# Side-chain replacements in a nanobody against a HigA antidote protein

The target was a bacterial addiction module antidote protein of the HigA family: MMKRKPTHPGEFVREDILEEFSLSRKQLAELLGVSEKTVSELADQRRGLSPDMALRIGRFTKTNPKTWMNLQITWDLWEASTKKSASIRKVRPFVEPDLVGQS

The starting nanobody, numbered sequentially rather than by an antibody scheme, was: QVQLQESGGGLVQAGGSLRLSCAASGISISRADLAWYRQTPGKQRERIAIIYKDDVVLYVDSVKGRFTISRDDAKNTMYLQMNSLIPEDTAVYYCNLRLKKDGKTPRFWGRGTQVTVSS

Computed backbone of the complex, before any changes:
Amino acid sequence: MMKRKPTHPGEFVREDILEEFSLSRKQLAELLGVSEKTVSELADQRRGLSPDMALRIGRFTKTNPKTWMNLQITWDLWEASTKKSASIRKVRPFVEPDLVGQS
Amino acid sequence: QVQLQESGGGLVQAGGSLRLSCAASGISISRADLAWYRQTPGKQRERIAIIYKDDVVLYVDSVKGRFTISRDDAKNTMYLQMNSLIPEDTAVYYCNLRLKKDGKTPRFWGRGTQVTVSS
């Protein structure tokens, strides 16, 4: 299955929170009760979206925090599959031993 | 020239259903994020549902479980199925498309369609 590169959760923060509500990163940080560094690093895709941030964002935007966590899970799986694919592909599915005489 | 045209609005009794459509021309909706907004007089426009290009969907709590956003890329059209309507859903509904291109995310808006829910 060919999967497109997913959107990083930070892009959702930029487009769906900062731009949507016309907020600066400093203003959003104050409203969420987190540091400006946290907001900036997330918005610049240098930091992942934590469960704590998903809860804060969910409350702020009146959206389900689980949806925000699913965005991060999708990104993390894609990133791991592209960066460490060789070692991951060395893991083979379990193959049950041949069962002689089964009937 | 990019155009978005909403349809399917109208008058409906509380508890009823409507299906809104947003047909796009001049741009493909594939690989775009698509959203529905609504606005009542004197209030700010509120985004109520978004479907992202990877089919992730996000709803505000006030519509979750009642509204369903969907897309049909072959018809270049987005939909909003609205069930269990209440008078508080009365608003002008706008469709919105955004597409990231060259580090920018231009946004496009429809002209809106009125939905009126009578008690």
């Amino acid at each position: 299955m060919m999967k497109r590169k997913p959107t990083h959760p930070g892009e959702f923060v930029r487009e769906d929170i900062l731009e949507e509500f016309s907020l600066s990163r400093k203003q959003l940080a104050e409203l969420l009760g987190v540091s400006e560094k946290t907001v900036s690093e997330l918005a610049d895709q240098r930091r992942g979206l934590s469960p704590d941030m998903a809860l804060r964002i969910g409350r702020f935007t009146k959206t389900n925090p689980k949806t925000w966590m699913n965005l991060q899970i999708t990104w993390d799986l894609w990133e791991a599959s592209t960066k460490k694919s060789a070692s991951i592909r060395k893991v083979r599915p379990f193959v049950e031993p041949d069962l002689v005489g089964q009937s | 020239q990019v155009q978005l045209q909403e349809s399917g609005g109208g008058l409906v009794q509380a508890g009823g259903s409507l299906r809104l459509s947003c047909a796009a021309s001049g741009i493909s909706i594939s690989r775009a994020d698509l959203a529905w907004y609504r606005q009542t007089p004197g209030k700010q426009r509120e985004r109520i549902a978004i479907i992202y290009k990877d089919d992730v969907v996000l709803y505000v709590d006030s519509v979750k479980g009642r509204f369903t956003i969907s897309r049909d890329d072959a018809k270049n059209t987005m939909y909003l199925q609205m069930n269990s309507l209440i008078p508080e859903d009365t608003a002008v509904y706008y469709c919105n498309l955004r597409l990231k291109k060259d580090g920018k995310t231009p946004r496009f808006w429809g002209r809106g369609t009125q939905v009126t829910v009578s008690s």

All structures and outcomes here were computed, not measured in experiments.

## The CDR3 and CDR2 loops

In round 1, R98→K/T105→I appeared to disfavor predicted binding, so the starting design remained the running best. Binder R98 had formed a salt bridge with target D16 and rested against target E15, to which binder T105 was hydrogen-bonded. The variant could not be placed reliably on the target. Lysine keeps the charge but lacks arginine's broad hydrogen-bonding group, and isoleucine has no hydroxyl, so either replacement could have contributed.

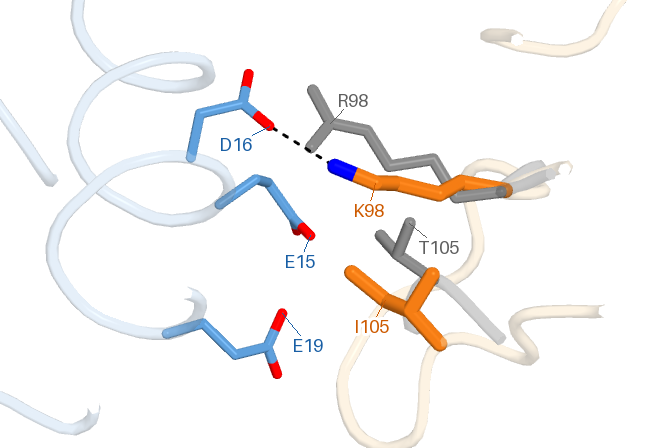
R98→K/T105→I near target E15, D16 and E19, with old side chains in gray, new ones in orange and target residues in blue. Dashes in these pictures mark polar contacts in a single prediction; the text follows the consensus of the predictions, so the two can differ.

For K53→R/K100→Y in round 2, predicted affinity stayed about level with the running best, and the pair was not kept. Binder R53 preserved the hydrogen bonds to target R4 and T7 and added a salt bridge to target E11. Binder position 100 traded its own bridge to E11 for aromatic packing, and no longer held a positive charge near target R14. The gains and losses may have cancelled.

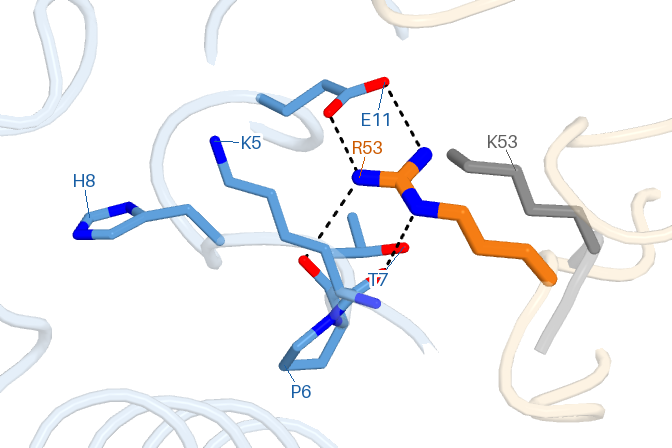
K53→R beside target T7, H8 and E11.

Applied in round 3, Y52→H/D55→W was predicted to be highly beneficial for binding, and it became the running best. The smaller H52 still lay against target F12 and hydrogen-bonded to target D16, but no longer packed against D16. Binder R47 gained a salt bridge to target E20, while binder K53 lost its hydrogen bonds to target R4 and T7, and binder D33 came near the like-charged target E15.

Neither D55 nor W55 made a lasting target contact. A smaller ring at 52 may have let the nanobody settle differently, and removing an aspartate may have suited this acidic surface, but the two effects were not separated.

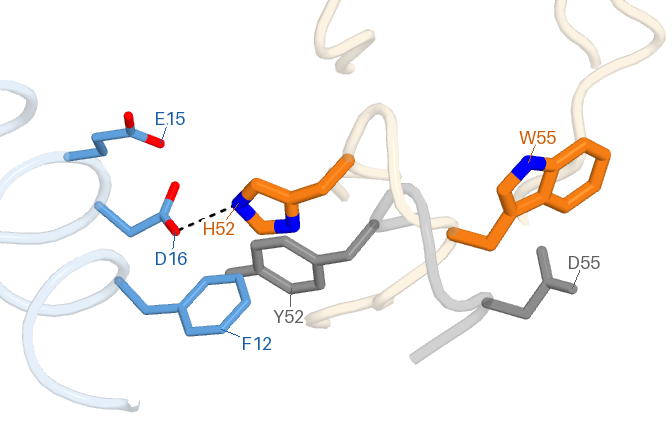
Y52→H/D55→W with target F12, E15 and D16.

## CDR1 and target E15

Round 4 examined I29→L/D33→N, which diminished modelled binding and was dropped. Binder position 29 had no consistent target contact in either form. N33 turned the charge conflict with target E15 into a hydrogen bond, but binder L58 lost its packing with target D16, binder R98 its packing with target E15, and binder K64 its hydrogen bond to target T67. Those losses may have outweighed the local repair and the contacts gained elsewhere.

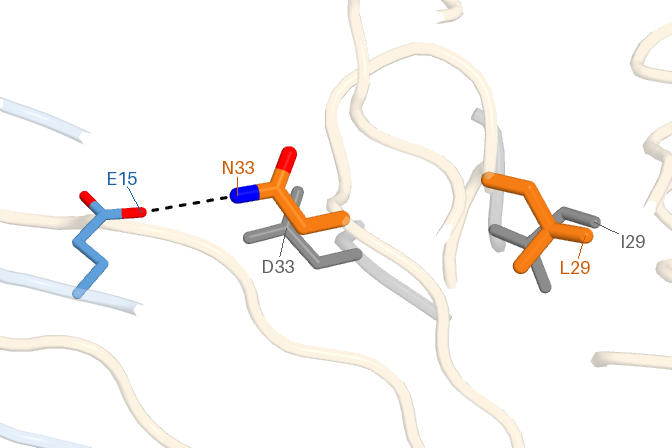
I29→L/D33→N with target E15.

## CDR2 along target F12, D16 and L71

Taken on its own in round 5, V56→L appeared to strongly disfavor predicted binding and was discarded. Binder V56 had nestled against target F12 and L71. Leucine kept both and also reached target T67, yet binder D61 lost its backbone hydrogen bond to target K62, and binder Y37 and R47 lost packing with target E20 and D16, respectively. The longer side chain probably shifted the framework out of its preferred fit.

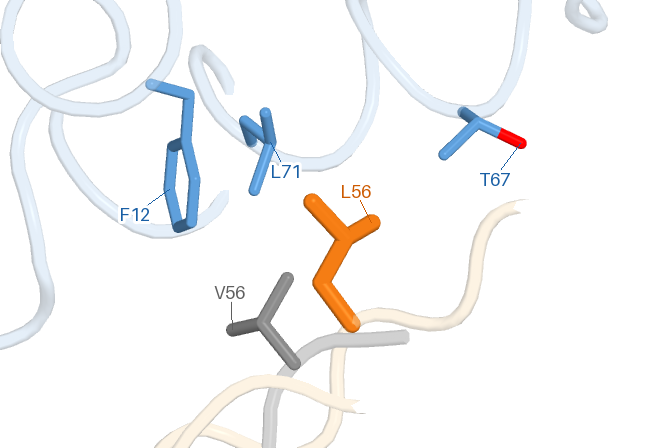
V56→L among target F12, T67 and L71.

With K53→R alone in round 6, computed affinity was essentially retained, and the running best kept its lysine. Binder K53 had only grazed target E11, whereas arginine formed salt bridges with target E11 and E15. Such bridges can cost about as much in lost hydration and mobility as they return, which may be why they brought no clear benefit.

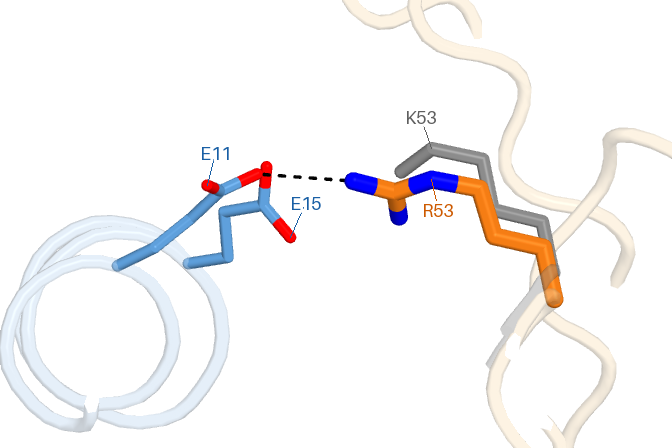
K53→R with target E11 and E15.

In round 7, I50→E was predicted to be detrimental to binding and was not carried forward. Binder I50 had made only glancing contact with target D16, and glutamate put a negative charge beside that carboxylate. Binder L58 also lost contact with D16, and binder D61 lost contacts with target T63 and N64. Charge repulsion was the likeliest cause.

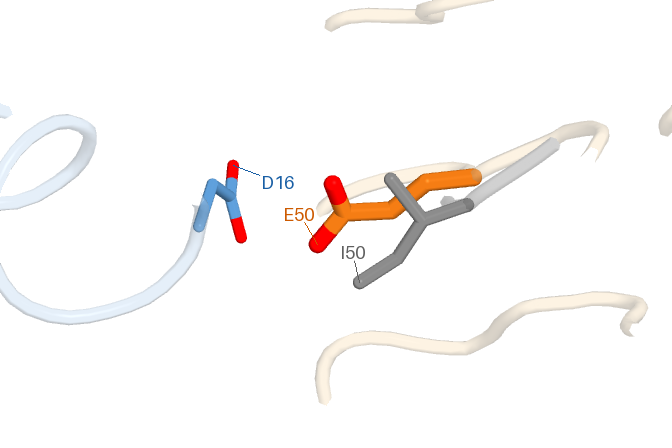
I50→E next to target D16.

Round 8 tested I50→V/L58→I, which enhanced predicted binding and became the running best. V50, like the isoleucine before it, hardly reached target D16. Binder I58 kept leucine's contacts with target D16 and T67 and added target W68, while binder K100 gained a salt bridge to target E19. Branching closer to the backbone may have fitted position 58 better against the tryptophan, although neither replacement was tested alone.

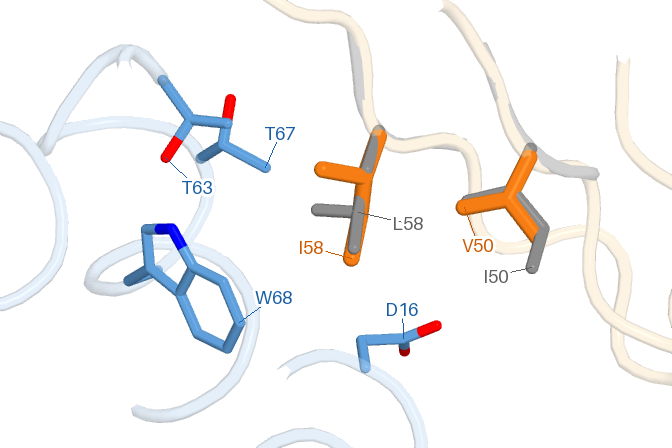
I50→V/L58→I with target D16, T63, T67 and W68.

By itself, D54→S in round 9 appeared to favor modelled binding, and it joined the running best. Binder D54 had hydrogen-bonded to target T7, whereas serine only brushed target T7 and F12. The contacts therefore did not explain the gain. One possibility is that a small, neutral side chain was easier to accommodate than a carboxylate at the edge of an acidic site.

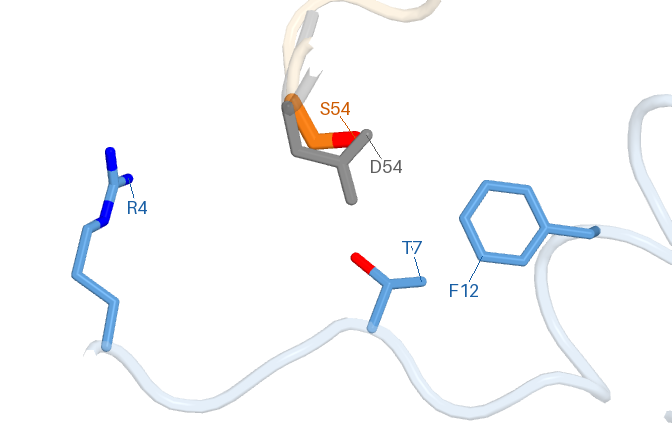
D54→S near target R4, T7 and F12.

## The rim and center of the interface

After K53→R/T105→I in round 10, expected affinity roughly matched that of the running best, which stayed unchanged. Binder position 53 went from a faint contact with target E15 to no persistent contact, while I105 leaned on target E19, which threonine had only skimmed. Both positions seemed peripheral in this design.

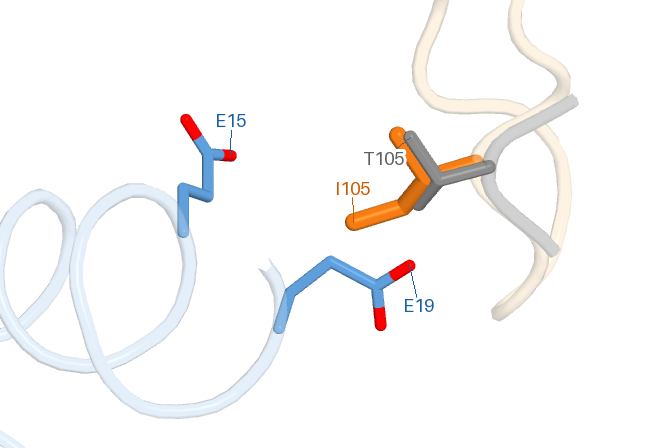
T105→I beside target E15 and E19.

Applied in round 11, V56→P/I58→L was predicted to be very damaging to binding and was rejected. P56 still met target F12 and L71, but L58 gave up target T67 and W68 in favor of F12, and binder R98 lost its salt bridge to target D16. Proline restricts the backbone and may have reshaped CDR2, though its effect could not be separated from the return to leucine.

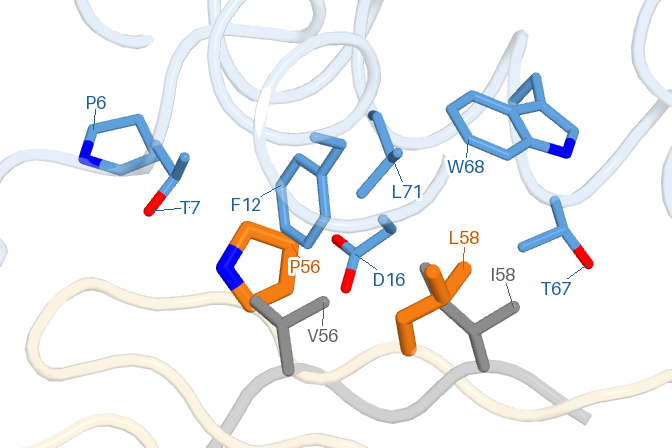
V56→P/I58→L with target F12, D16, T67, W68 and L71.

Round 12 examined I58→K/T105→R, which sharply diminished predicted binding and was set aside. No dependable model of the complex emerged, so the new contacts were unknown. Binder I58 had sat against target D16, T67 and W68, while binder T105 had scarcely met target E19. Putting a charge into the packed site at 58 was the more plausible problem, but that remained an inference.

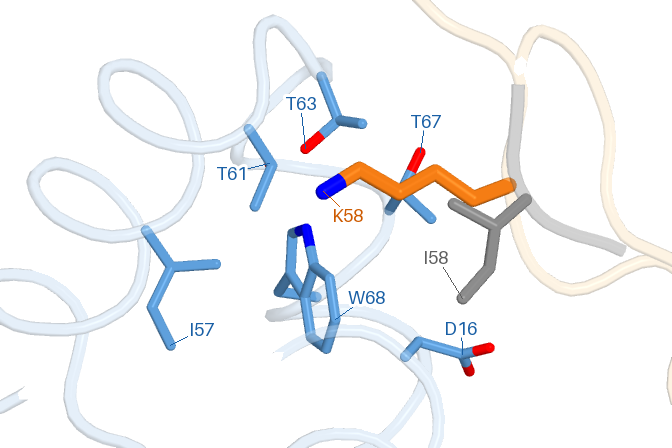
I58→K, with the variant laid onto the earlier design's pose, near target D16, T63, T67 and W68.

Taken together in round 13, H52→Y/S54→E appeared to weigh heavily against predicted binding, and neither was kept. Y52 again pressed against target D16, and binder I58 lost its contact with that residue. E54 hydrogen-bonded to target T7, and binder K100 and T105 recovered their original contacts with target E11 and E15. The result agreed with rounds 3 and 9, where designs with tyrosine at 52 or an acid at 54 were less favored, without showing which mattered more.

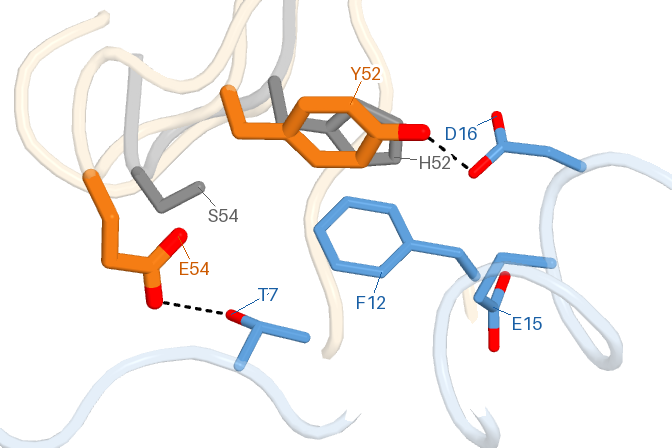
H52→Y/S54→E with target T7, F12, E15 and D16.

For T105→I alone in round 14, predicted affinity was about the same as for the running best, so threonine stayed. Both side chains made only marginal contact with target E19. This tolerance pointed toward R98→K as the trouble in round 1, although binder T105 had been more engaged with the target in that earlier design.

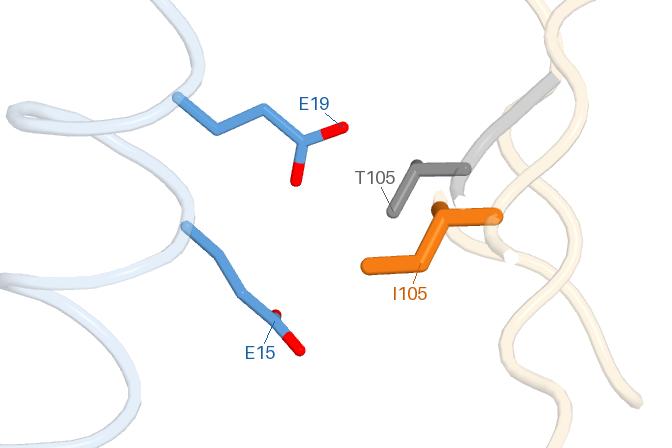
T105→I with target E15 and E19.

In round 15, H52→R/I58→R was predicted to be severely detrimental to binding and was dropped. Binder H52 had contacted target F12 and D16, and binder I58 target D16, T67 and W68, but the variant's placement was too uncertain to assign contacts. Despite the acidic target surface, these closely fitted positions probably could not house a pair of long, charged side chains.

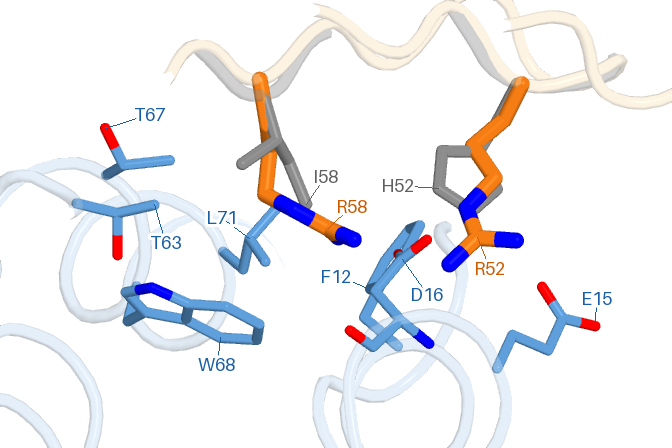
H52→R/I58→R, with the variant laid onto the earlier design's pose, near target F12, D16, T67 and W68.

## The CDR3 arginines and the flanks of CDR2

Round 16 tested R98→G/R107→E, which greatly reduced modelled binding and was not retained. Binder R98 had formed salt bridges with target E15 and D16 and a hydrogen bond to the E15 backbone, while binder R107 had paired with target E20. Neither new residue held a target contact, and binder R47 also lost its bridge to E20. The pair most likely dismantled the charge match with this acidic helix.

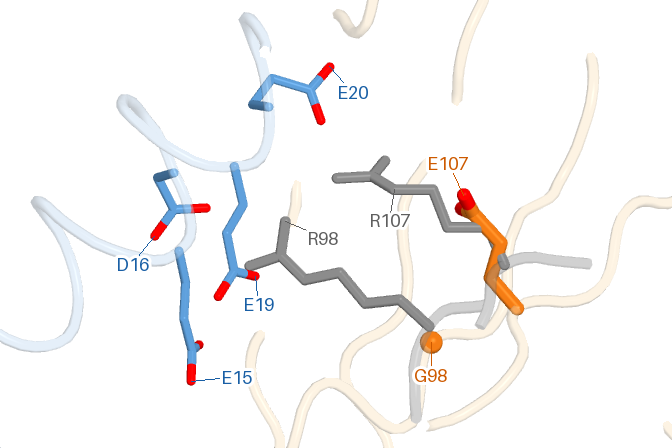
R98→G/R107→E facing target E15, D16, E19 and E20.

As a pair, S54→Y/Y59→R in round 17 appeared to disfavor computed binding, leaving the running best in place. Y54 reached target R4, and R59 lay only loosely near target K62 and T63, much as tyrosine had near T63. Binder K100 gained a salt bridge to target E11, but binder I58 lost target T67. Bulk at 54 may have nudged the loop, though a contribution from position 59 could not be excluded.

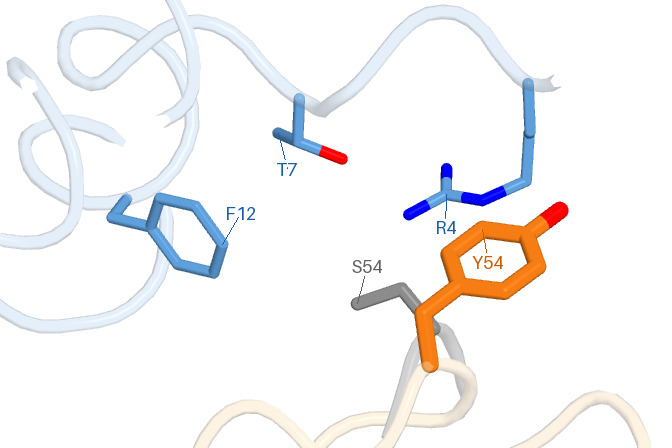
S54→Y near target R4, T7 and F12.

## The interface as a whole

The best design overall carried I50→V/Y52→H/D54→S/D55→W/L58→I. It was predicted to bind far better than the starting nanobody, with a confidently modelled interface.

Its sequence was: QVQLQESGGGLVQAGGSLRLSCAASGISISRADLAWYRQTPGKQRERIAVIHKSWVVIYVDSVKGRFTISRDDAKNTMYLQMNSLIPEDTAVYYCNLRLKKDGKTPRFWGRGTQVTVSS

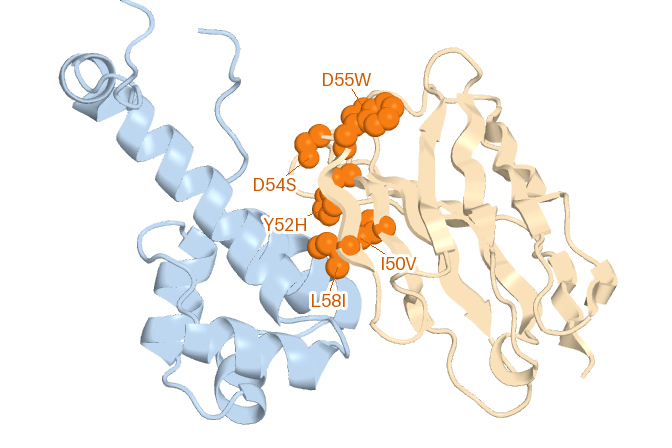
The final complex, with the target in pale blue, the binder in pale orange and side chains that differ from the start as orange spheres.

The predictions favored a binder that met the target's acidic helix with positive charge: R98 opposite target E15 and D16, R47 opposite target D16 and E20, R107 opposite target E20, and K100 opposite target E19. The framework also contributed hydrogen bonds, from binder Y37 to target E20 and from binder D61 to the backbone of target K62 and N64.

Against target F12, T67, W68 and L71, they favored compact CDR2 side chains: histidine at 52, which also hydrogen-bonded to target D16, and the β-branched V56 and I58, with a small, neutral serine nearby at 54. Only the preferences at 54 and 56 were isolated by single replacements, since H52 arrived with W55 and I58 with V50.

The predictions argued against an acid at binder position 50, leucine at 56, and combinations that put proline at 56, long cations at 52 or 58, or acid or bulk at 54, or that removed R98. Extra contacts from binder positions 53 and 105 made little difference, so the favored designs were those that preserved the central salt bridges and the close fit of CDR2.